The starting design is a 124-residue nanobody that sits against several strands and loops of small ribosomal subunit protein uS8.

Target sequence: MCMTDPIADMLTRIRNAQAAEKKEVKIPSSKLKKAILKILKDEGYIESYQEIVSDGKLSVDICLKYFNGGPVISSLTRISKPGLRRYSSRNNLPKVMHGLGIAIVSTSKGVMTERSARAGGVGGELLCIVA

Starting nanobody: QVQLVESGGGLVQPGGSLRLSCAASGFTFRHYHMNWVRQPPGKGLEWVSAITSYRGKTYYADSVEGRFTIIRDNDKKMVYLQMTSLKTEDTAVYYCARVQFVLYNGKLQLSAPEGQGTQVTVSS

Backbone model:
Amino acid sequence: MCMTDPIADMLTRIRNAQAAEKKEVKIPSSKLKKAILKILKDEGYIESYQEIVSDGKLSVDICLKYFNGGPVISSLTRISKPGLRRYSSRNNLPKVMHGLGIAIVSTSKGVMTERSARAGGVGGELLCIVA
Amino acid sequence: QVQLVESGGGLVQPGGSLRLSCAASGFTFRHYHMNWVRQPPGKGLEWVSAITSYRGKTYYADSVEGRFTIIRDNDKKMVYLQMTSLKTEDTAVYYCARVQFVLYNGKLQLSAPEGQGTQVTVSS
């Protein structure tokens, strides 16, 4: 089955798992999803993720992060969608208040935070905002 | 039905102090970063301060840093804004809001306020 927006699907599954206070959520694997998950882990929004093989297909188990009885991720917003792509030059990358959230950008140099993209002198496709 | 009820505004002289309160209901308060935004007369919303859900880290706009303090109480589901050294430029309707982002006119902005707000007027 081909999903219309696999990134939006991943974000929705994470939101739903957090609302149900689950410790883990499993999603179909892809390079783009793993790149986003690496940023989420490095920025402290999830505990970990692990790619697994089940019945010859790749999945990712995401270990969700909670603090003080609530999820660490407060908000997940999909920005660029199939059919309505959103791009920004290096000079127009959105400012996300430091420590409140991050923007995740797909650039020619890879998937990274808006801060890293700005520091590296690149722009790209605005994938999502995490806070 | 999310409800955010702001209170504590009023008329103050420059240099004065006020403490704003925000009572939250209808959502899981401890899961959300919270902020204060304000709308000066005839102008759009401007961000004032934020406090995170899970460590209580605080953030302030340059214009209020050192003068305002944001506080949250997860048990009472309250957010406060302690304001000191008030200036005429601080005159605005103040709203508390959950931190949410929207894309507006190609720019990332905080989402619209959910409550009615409380008026702060700083005038001699």

Every complex described here is a computed model, and every outcome is a prediction from such models rather than a measurement. Residues are numbered sequentially along each chain, not by an antibody scheme.

In the binder's first complementarity-determining region (CDR1), His31 and His33 form backbone hydrogen bonds to target Ser74. In and around CDR2, Tyr54 and Arg55 lean on target Phe67, while binder Trp47, Ala50 and Tyr59 meet the target loop from Met97 to Leu100. From CDR3, Phe101, Leu103, Leu108 and Leu110 cover a mostly nonpolar surface formed by target Arg86, Pro94, Val96, Met97 and Ile129.

Each candidate is made from, and compared with, the best design so far, called the parent. Its replacements are carried forward only if it becomes the new parent.

## Candidate 1: p.His31Glu and p.Tyr59Leu

Binder His31 rests on target Gly70 and Pro71, and binder Tyr59 lies along target His98, Gly99 and Leu100. Replacing both is predicted to diminish binding. No reliable pose emerges, so the cost could come from the new charge, the loss of a broad ring against the loop, or both.

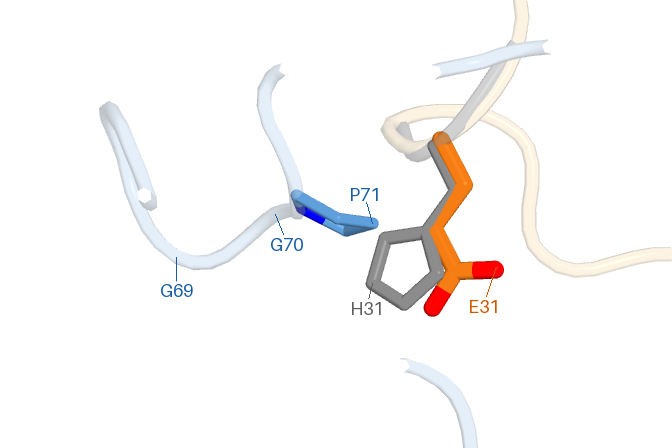
The site of p.His31Glu near target Gly69, Gly70 and Pro71, with the old side chain gray, the new one orange and target residues blue. Throughout, dashed lines are the polar contacts of just the one model drawn; the discussion ignores those that don't recur across predictions.

## Candidate 2: p.Tyr54Asn and p.Tyr104Glu

Binder Tyr54 touches target Phe67 and Val72, whereas binder Tyr104 has no consistent partner. The calculation favors this pair, and it becomes the parent. Asn54 keeps the Phe67 contact and adds a backbone hydrogen bond to target Asn68, while binder Val99 takes over from Leu110 against target Met97. The new bond may help, but neither replacement can be credited alone.

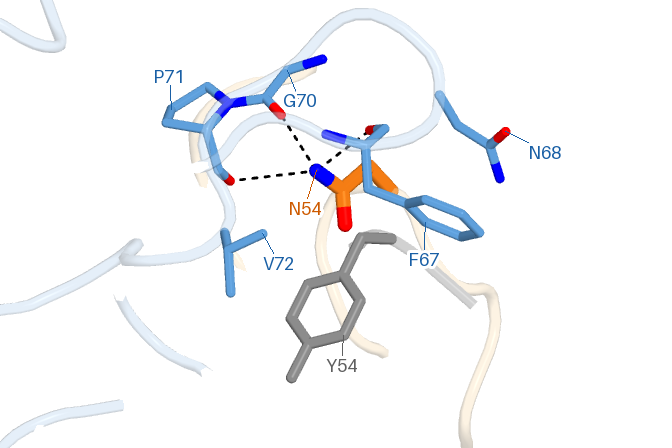
The replacement p.Tyr54Asn beside target Phe67, Asn68 and Val72.

## Candidate 3: p.Tyr32Met

Binder Tyr32 only grazes target Ser74. Methionine here is disfavored by the calculation. It grazes Ser74 too, and binder Leu110 regains its contact with target Met97, so the contacts do not explain the decline. Perhaps the ring helps to shape CDR1.

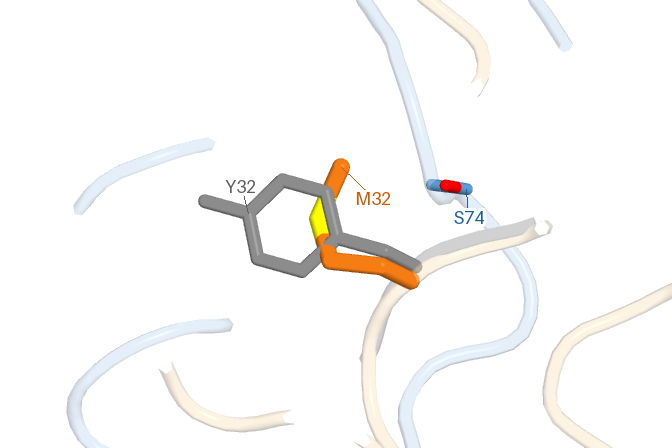
The replacement p.Tyr32Met next to target Ser74.

## Candidate 4: p.Tyr32Asp

The same binder tyrosine, at the edge of target Ser74, now becomes a short, acidic residue. Predicted binding is greatly diminished, and the model cannot place the binder with confidence. If this position supports the loop, aspartate would plausibly serve even less well than the larger, nonpolar methionine.

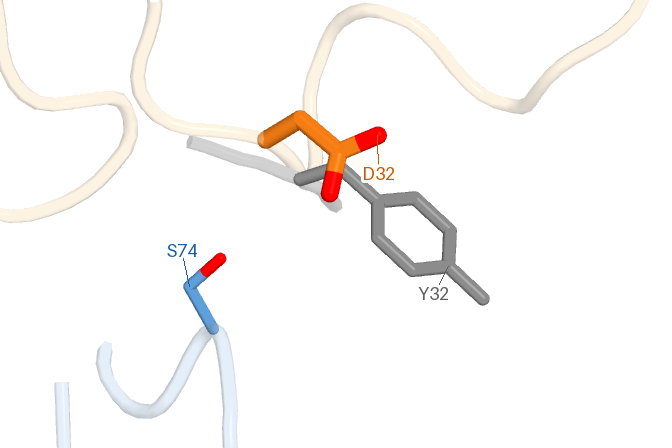
Target Ser74 and the binder replacement p.Tyr32Asp.

## Candidate 5: p.His33Glu

Besides its backbone hydrogen bond, binder His33 fits against target Ser74, Leu100 and Ala131. The calculation strongly disfavors glutamate and yields no dependable pose. A likely reason is that a carboxylate gives up water at considerable cost beside leucine and alanine.

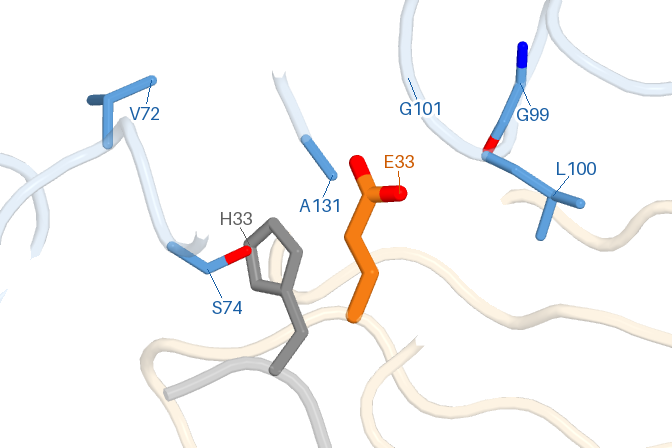
The replacement p.His33Glu among target Ser74, Leu100 and Ala131.

## Candidate 6: p.Leu103Asp

In the parent, binder Leu103 lies against target Ile79 and Arg86. Aspartate is predicted to diminish binding sharply, leaving the pose unresolved. A nearby arginine does not guarantee a useful salt bridge: arginine also offers a hydrocarbon stem, and with Ile79 it may form a site that mainly rewards packing.

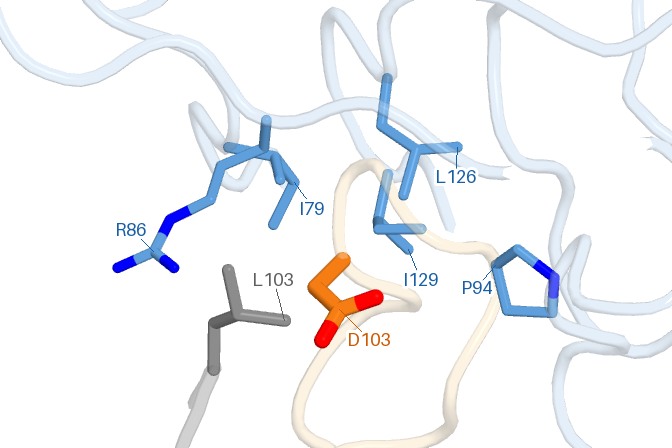
The replacement p.Leu103Asp laid onto the parent's pose, with target Ile79, Arg86 and Leu126.

## Candidate 7: p.Ala50Tyr

Binder Ala50 makes only glancing contact with target Met97 and Leu100. Tyrosine is heavily disfavored by the calculation, and no trustworthy complex results. Light contact need not mean spare room, and the large ring probably crowds the target loop or neighboring binder side chains.

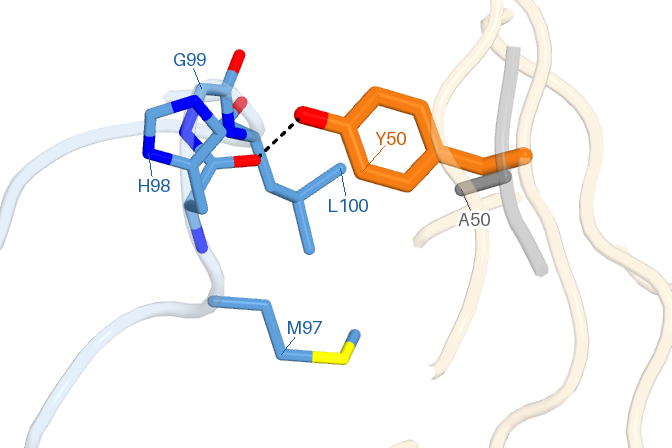
The replacement p.Ala50Tyr facing target Met97, His98, Gly99 and Leu100.

## Candidate 8: p.His31Phe and p.His33Val

Both binder histidines make backbone hydrogen bonds to target Ser74; the first also touches target Pro71, and the second target Leu100 and Ala131. Together the replacements greatly diminish predicted binding. With no settled pose, their effects cannot be separated, though new side-chain shapes could shift the loop enough to disturb its backbone bonds.

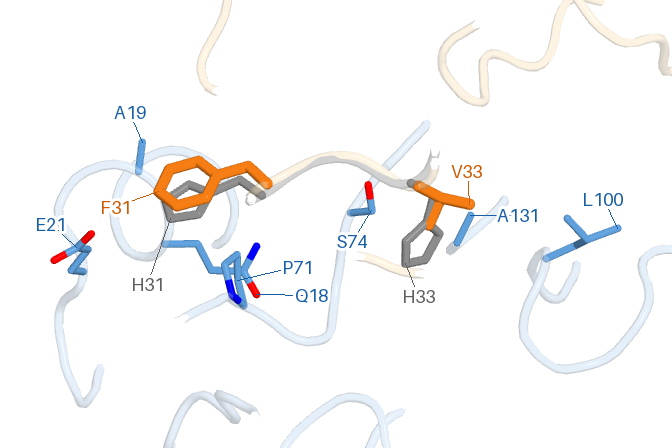
The replacements p.His31Phe and p.His33Val with target Pro71, Ser74, Leu100 and Ala131.

## Candidate 9: p.Asn54Ser and p.Leu108Asp

Binder Asn54 engages target Phe67 and Asn68, and binder Leu108 touches target Ile129. The calculation disfavors the pair by a wide margin, and the binder's placement is uncertain. A charge against isoleucine is a plausible cause, although the serine may contribute.

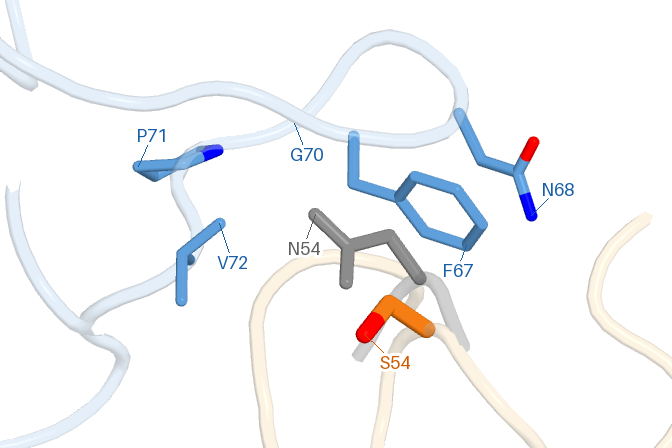
The replacement p.Asn54Ser near target Phe67 and Asn68.

## Candidate 10: p.Leu103Asn

Binder Leu103, against target Ile79 and Arg86, gives way to a neutral amide of similar size. This is predicted to diminish binding greatly, again without a reliable pose. Since asparagine and aspartate fare alike, lost nonpolar surface is a likelier explanation than charge alone.

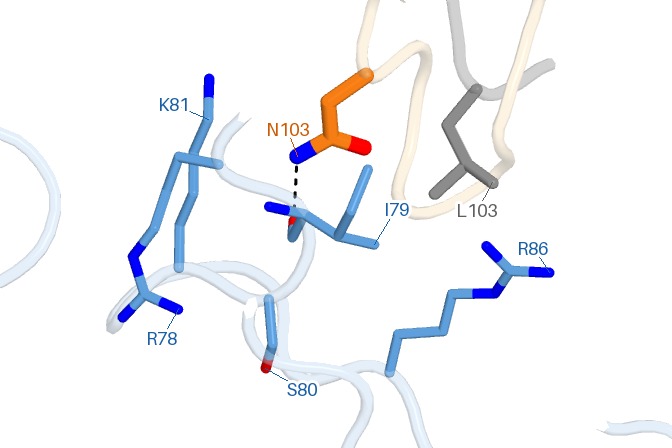
The replacement p.Leu103Asn with target Ile79, Ser80 and Arg86.

## Candidate 11: p.Asn54Tyr and p.Gly106Leu

Binder Asn54 touches target Phe67 and bonds to Asn68, while binder Gly106 skims target Arg86. The combination is disfavored by the calculation. The restored Tyr54 contacts target Phe67 and Val72 but lacks the Asn68 bond, and Leu106 still only skims Arg86. This fits a preference for asparagine at position 54, though losing a flexible glycine could also matter.

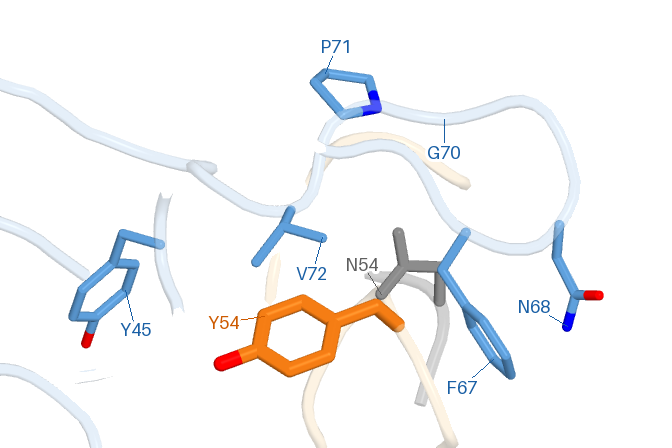
The replacement p.Asn54Tyr alongside target Phe67, Asn68 and Val72.

## Candidate 12: p.Tyr32Ser and p.His33Asn

Binder Tyr32 scarcely reaches target Ser74, whereas its neighbor His33 sits against target Ser74, Leu100 and Ala131. Making both small and polar sharply diminishes predicted binding. No convincing pose is found; CDR1 may lose internal support and target contact at once.

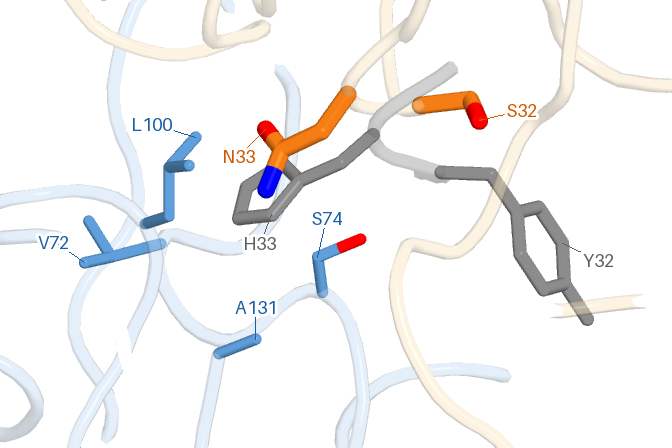
The replacements p.Tyr32Ser and p.His33Asn near target Val72, Ser74, Leu100 and Ala131.

## Candidate 13: p.His33Asn and p.Phe101Tyr

Binder His33 has the contacts just described, and binder Phe101 covers target Val96, Met97 and Ile129. The calculation disfavors this pair and leaves its pose in doubt. Asparagine may fill the histidine's space poorly, or the added hydroxyl may be unwelcome on a nonpolar patch. The decline is milder than in candidate 12, which shares p.His33Asn, suggesting that the accompanying replacement matters.

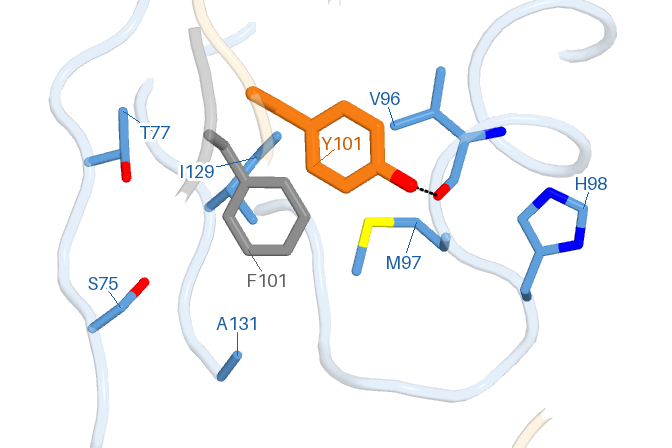
The replacement p.Phe101Tyr over target Val96, Met97 and Ile129.

## Candidate 14: p.His31Asn and p.Gly106Gln

Binder His31 rests on target Pro71 and bonds to Ser74, while binder Gly106 lies just within reach of target Arg86. These replacements are predicted to diminish binding. The model offers no firm pose to show whether the missing ring or the reduced backbone freedom is responsible.

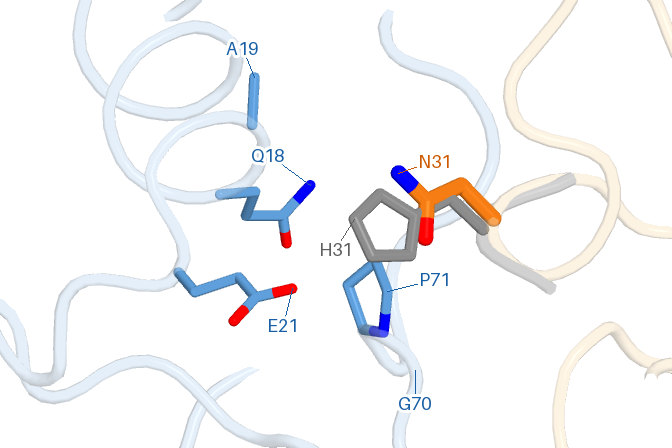
The replacement p.His31Asn near target Gln18, Gly70 and Pro71.

## Candidate 15: p.Leu110Pro

Binder Leu110 only brushes target Met97 in the parent. Proline is predicted to boost binding greatly, and this candidate becomes the parent. Pro110 has no persistent target contact, but binder Thr52 now meets target Leu100, and binder Leu108 reaches target Val96. Proline restricts the backbone, so it may hold CDR3 in a shape that seats other residues better.

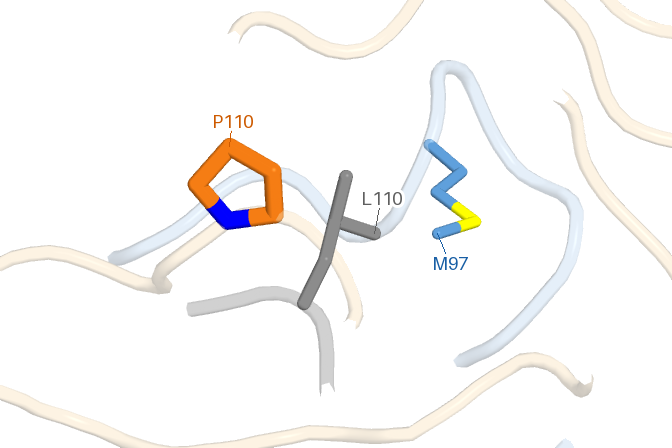
The replacement p.Leu110Pro and target Met97.

## Candidate 16: p.Tyr59Gln and p.Phe101Leu

Binder Tyr59 lies along target His98 to Leu100, and binder Phe101 now spans target Thr77, Val96, Met97, Ile129 and Ala131. Removing both rings is strongly disfavored by the calculation.

Gln59 hydrogen-bonds to the backbone of target His98 but loses Gly99. Leu101 keeps target Val96 and Ile129 and picks up Ser75, giving up the rest. Elsewhere, binder His33 shifts from target Leu100 to Met97, binder Trp47 loses target Met97, and binder Leu108 loses target Pro94. The new hydrogen bond apparently cannot repay such widespread loss of packing.

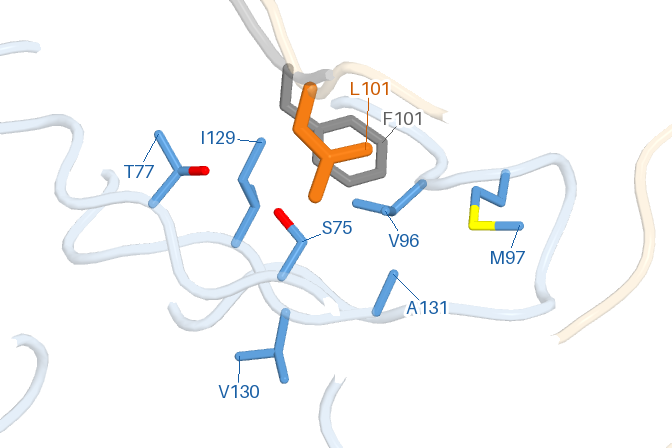
The replacement p.Phe101Leu among target Ser75, Thr77, Val96, Met97 and Ile129.

## Candidate 17: p.Leu103Tyr

Binder Leu103 now touches target Ile79, Arg86 and Leu126. Tyrosine boosts predicted binding and is kept. It preserves these contacts and adds a backbone hydrogen bond to Arg86. Unlike aspartate or asparagine, it offers a broad ring, which probably maintains the packing while positioning the backbone for that bond.

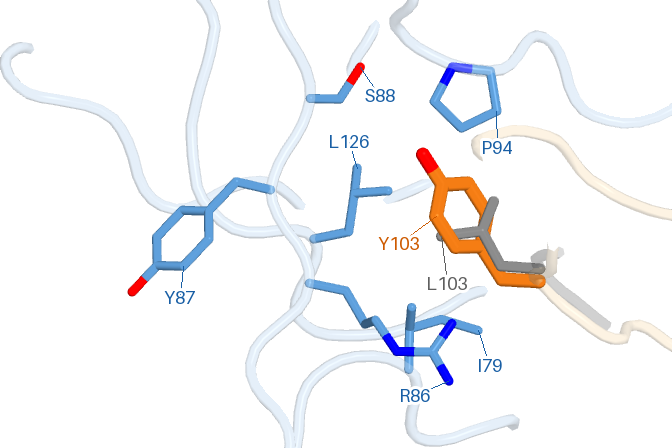
The replacement p.Leu103Tyr beside target Ile79, Arg86 and Leu126.

## The resulting design and what the target wants

Candidate 17 is the best design overall. It carries p.Tyr54Asn, p.Leu103Tyr, p.Tyr104Glu and p.Leu110Pro, has a confidently modelled interface, and is strongly favored over the start by the calculation.

Final sequence: QVQLVESGGGLVQPGGSLRLSCAASGFTFRHYHMNWVRQPPGKGLEWVSAITSNRGKTYYADSVEGRFTIIRDNDKKMVYLQMTSLKTEDTAVYYCARVQFVYENGKLQPSAPEGQGTQVTVSS

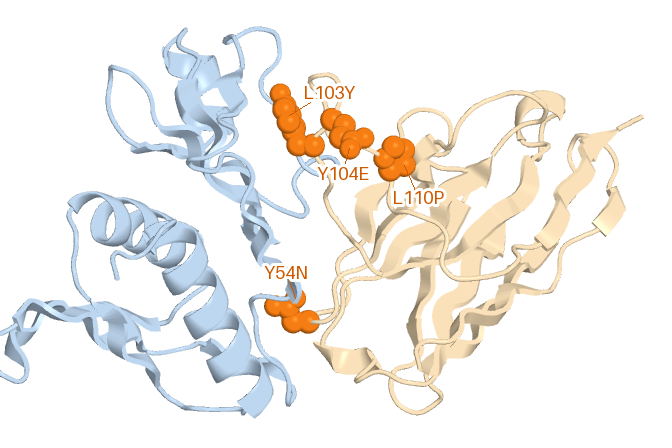
The whole final complex, with the target pale blue, the binder pale orange and side chains that differ from the start as orange spheres.

The predictions favor a binder that covers the target's nonpolar surface with large side chains. In CDR3, that means phenylalanine at 101 over target Val96, Met97 and Ile129, tyrosine in preference to leucine at 103 against target Ile79 and Arg86, and probably leucine at 108. Binder Trp47 and Tyr59 supply aromatic surface along the target's Met97 to Leu100 loop.

They also favor keeping binder His31, Tyr32 and His33 together, with the histidines' backbone bonds to target Ser74, and placing proline at binder position 110, where it seems to act through loop shape. Binder Asn54, beside target Phe67, is favored in combination with Glu104. The comparisons for binder positions 31, 54, 59, 101, 104, 106 and 108 all involve paired replacements, so their individual preferences are less certain.

On the binder, the predictions argue against small polar residues at 103, bulk at 50, acidic residues at 32, 33 and possibly 108, and removing the rings at 59 and 101 together.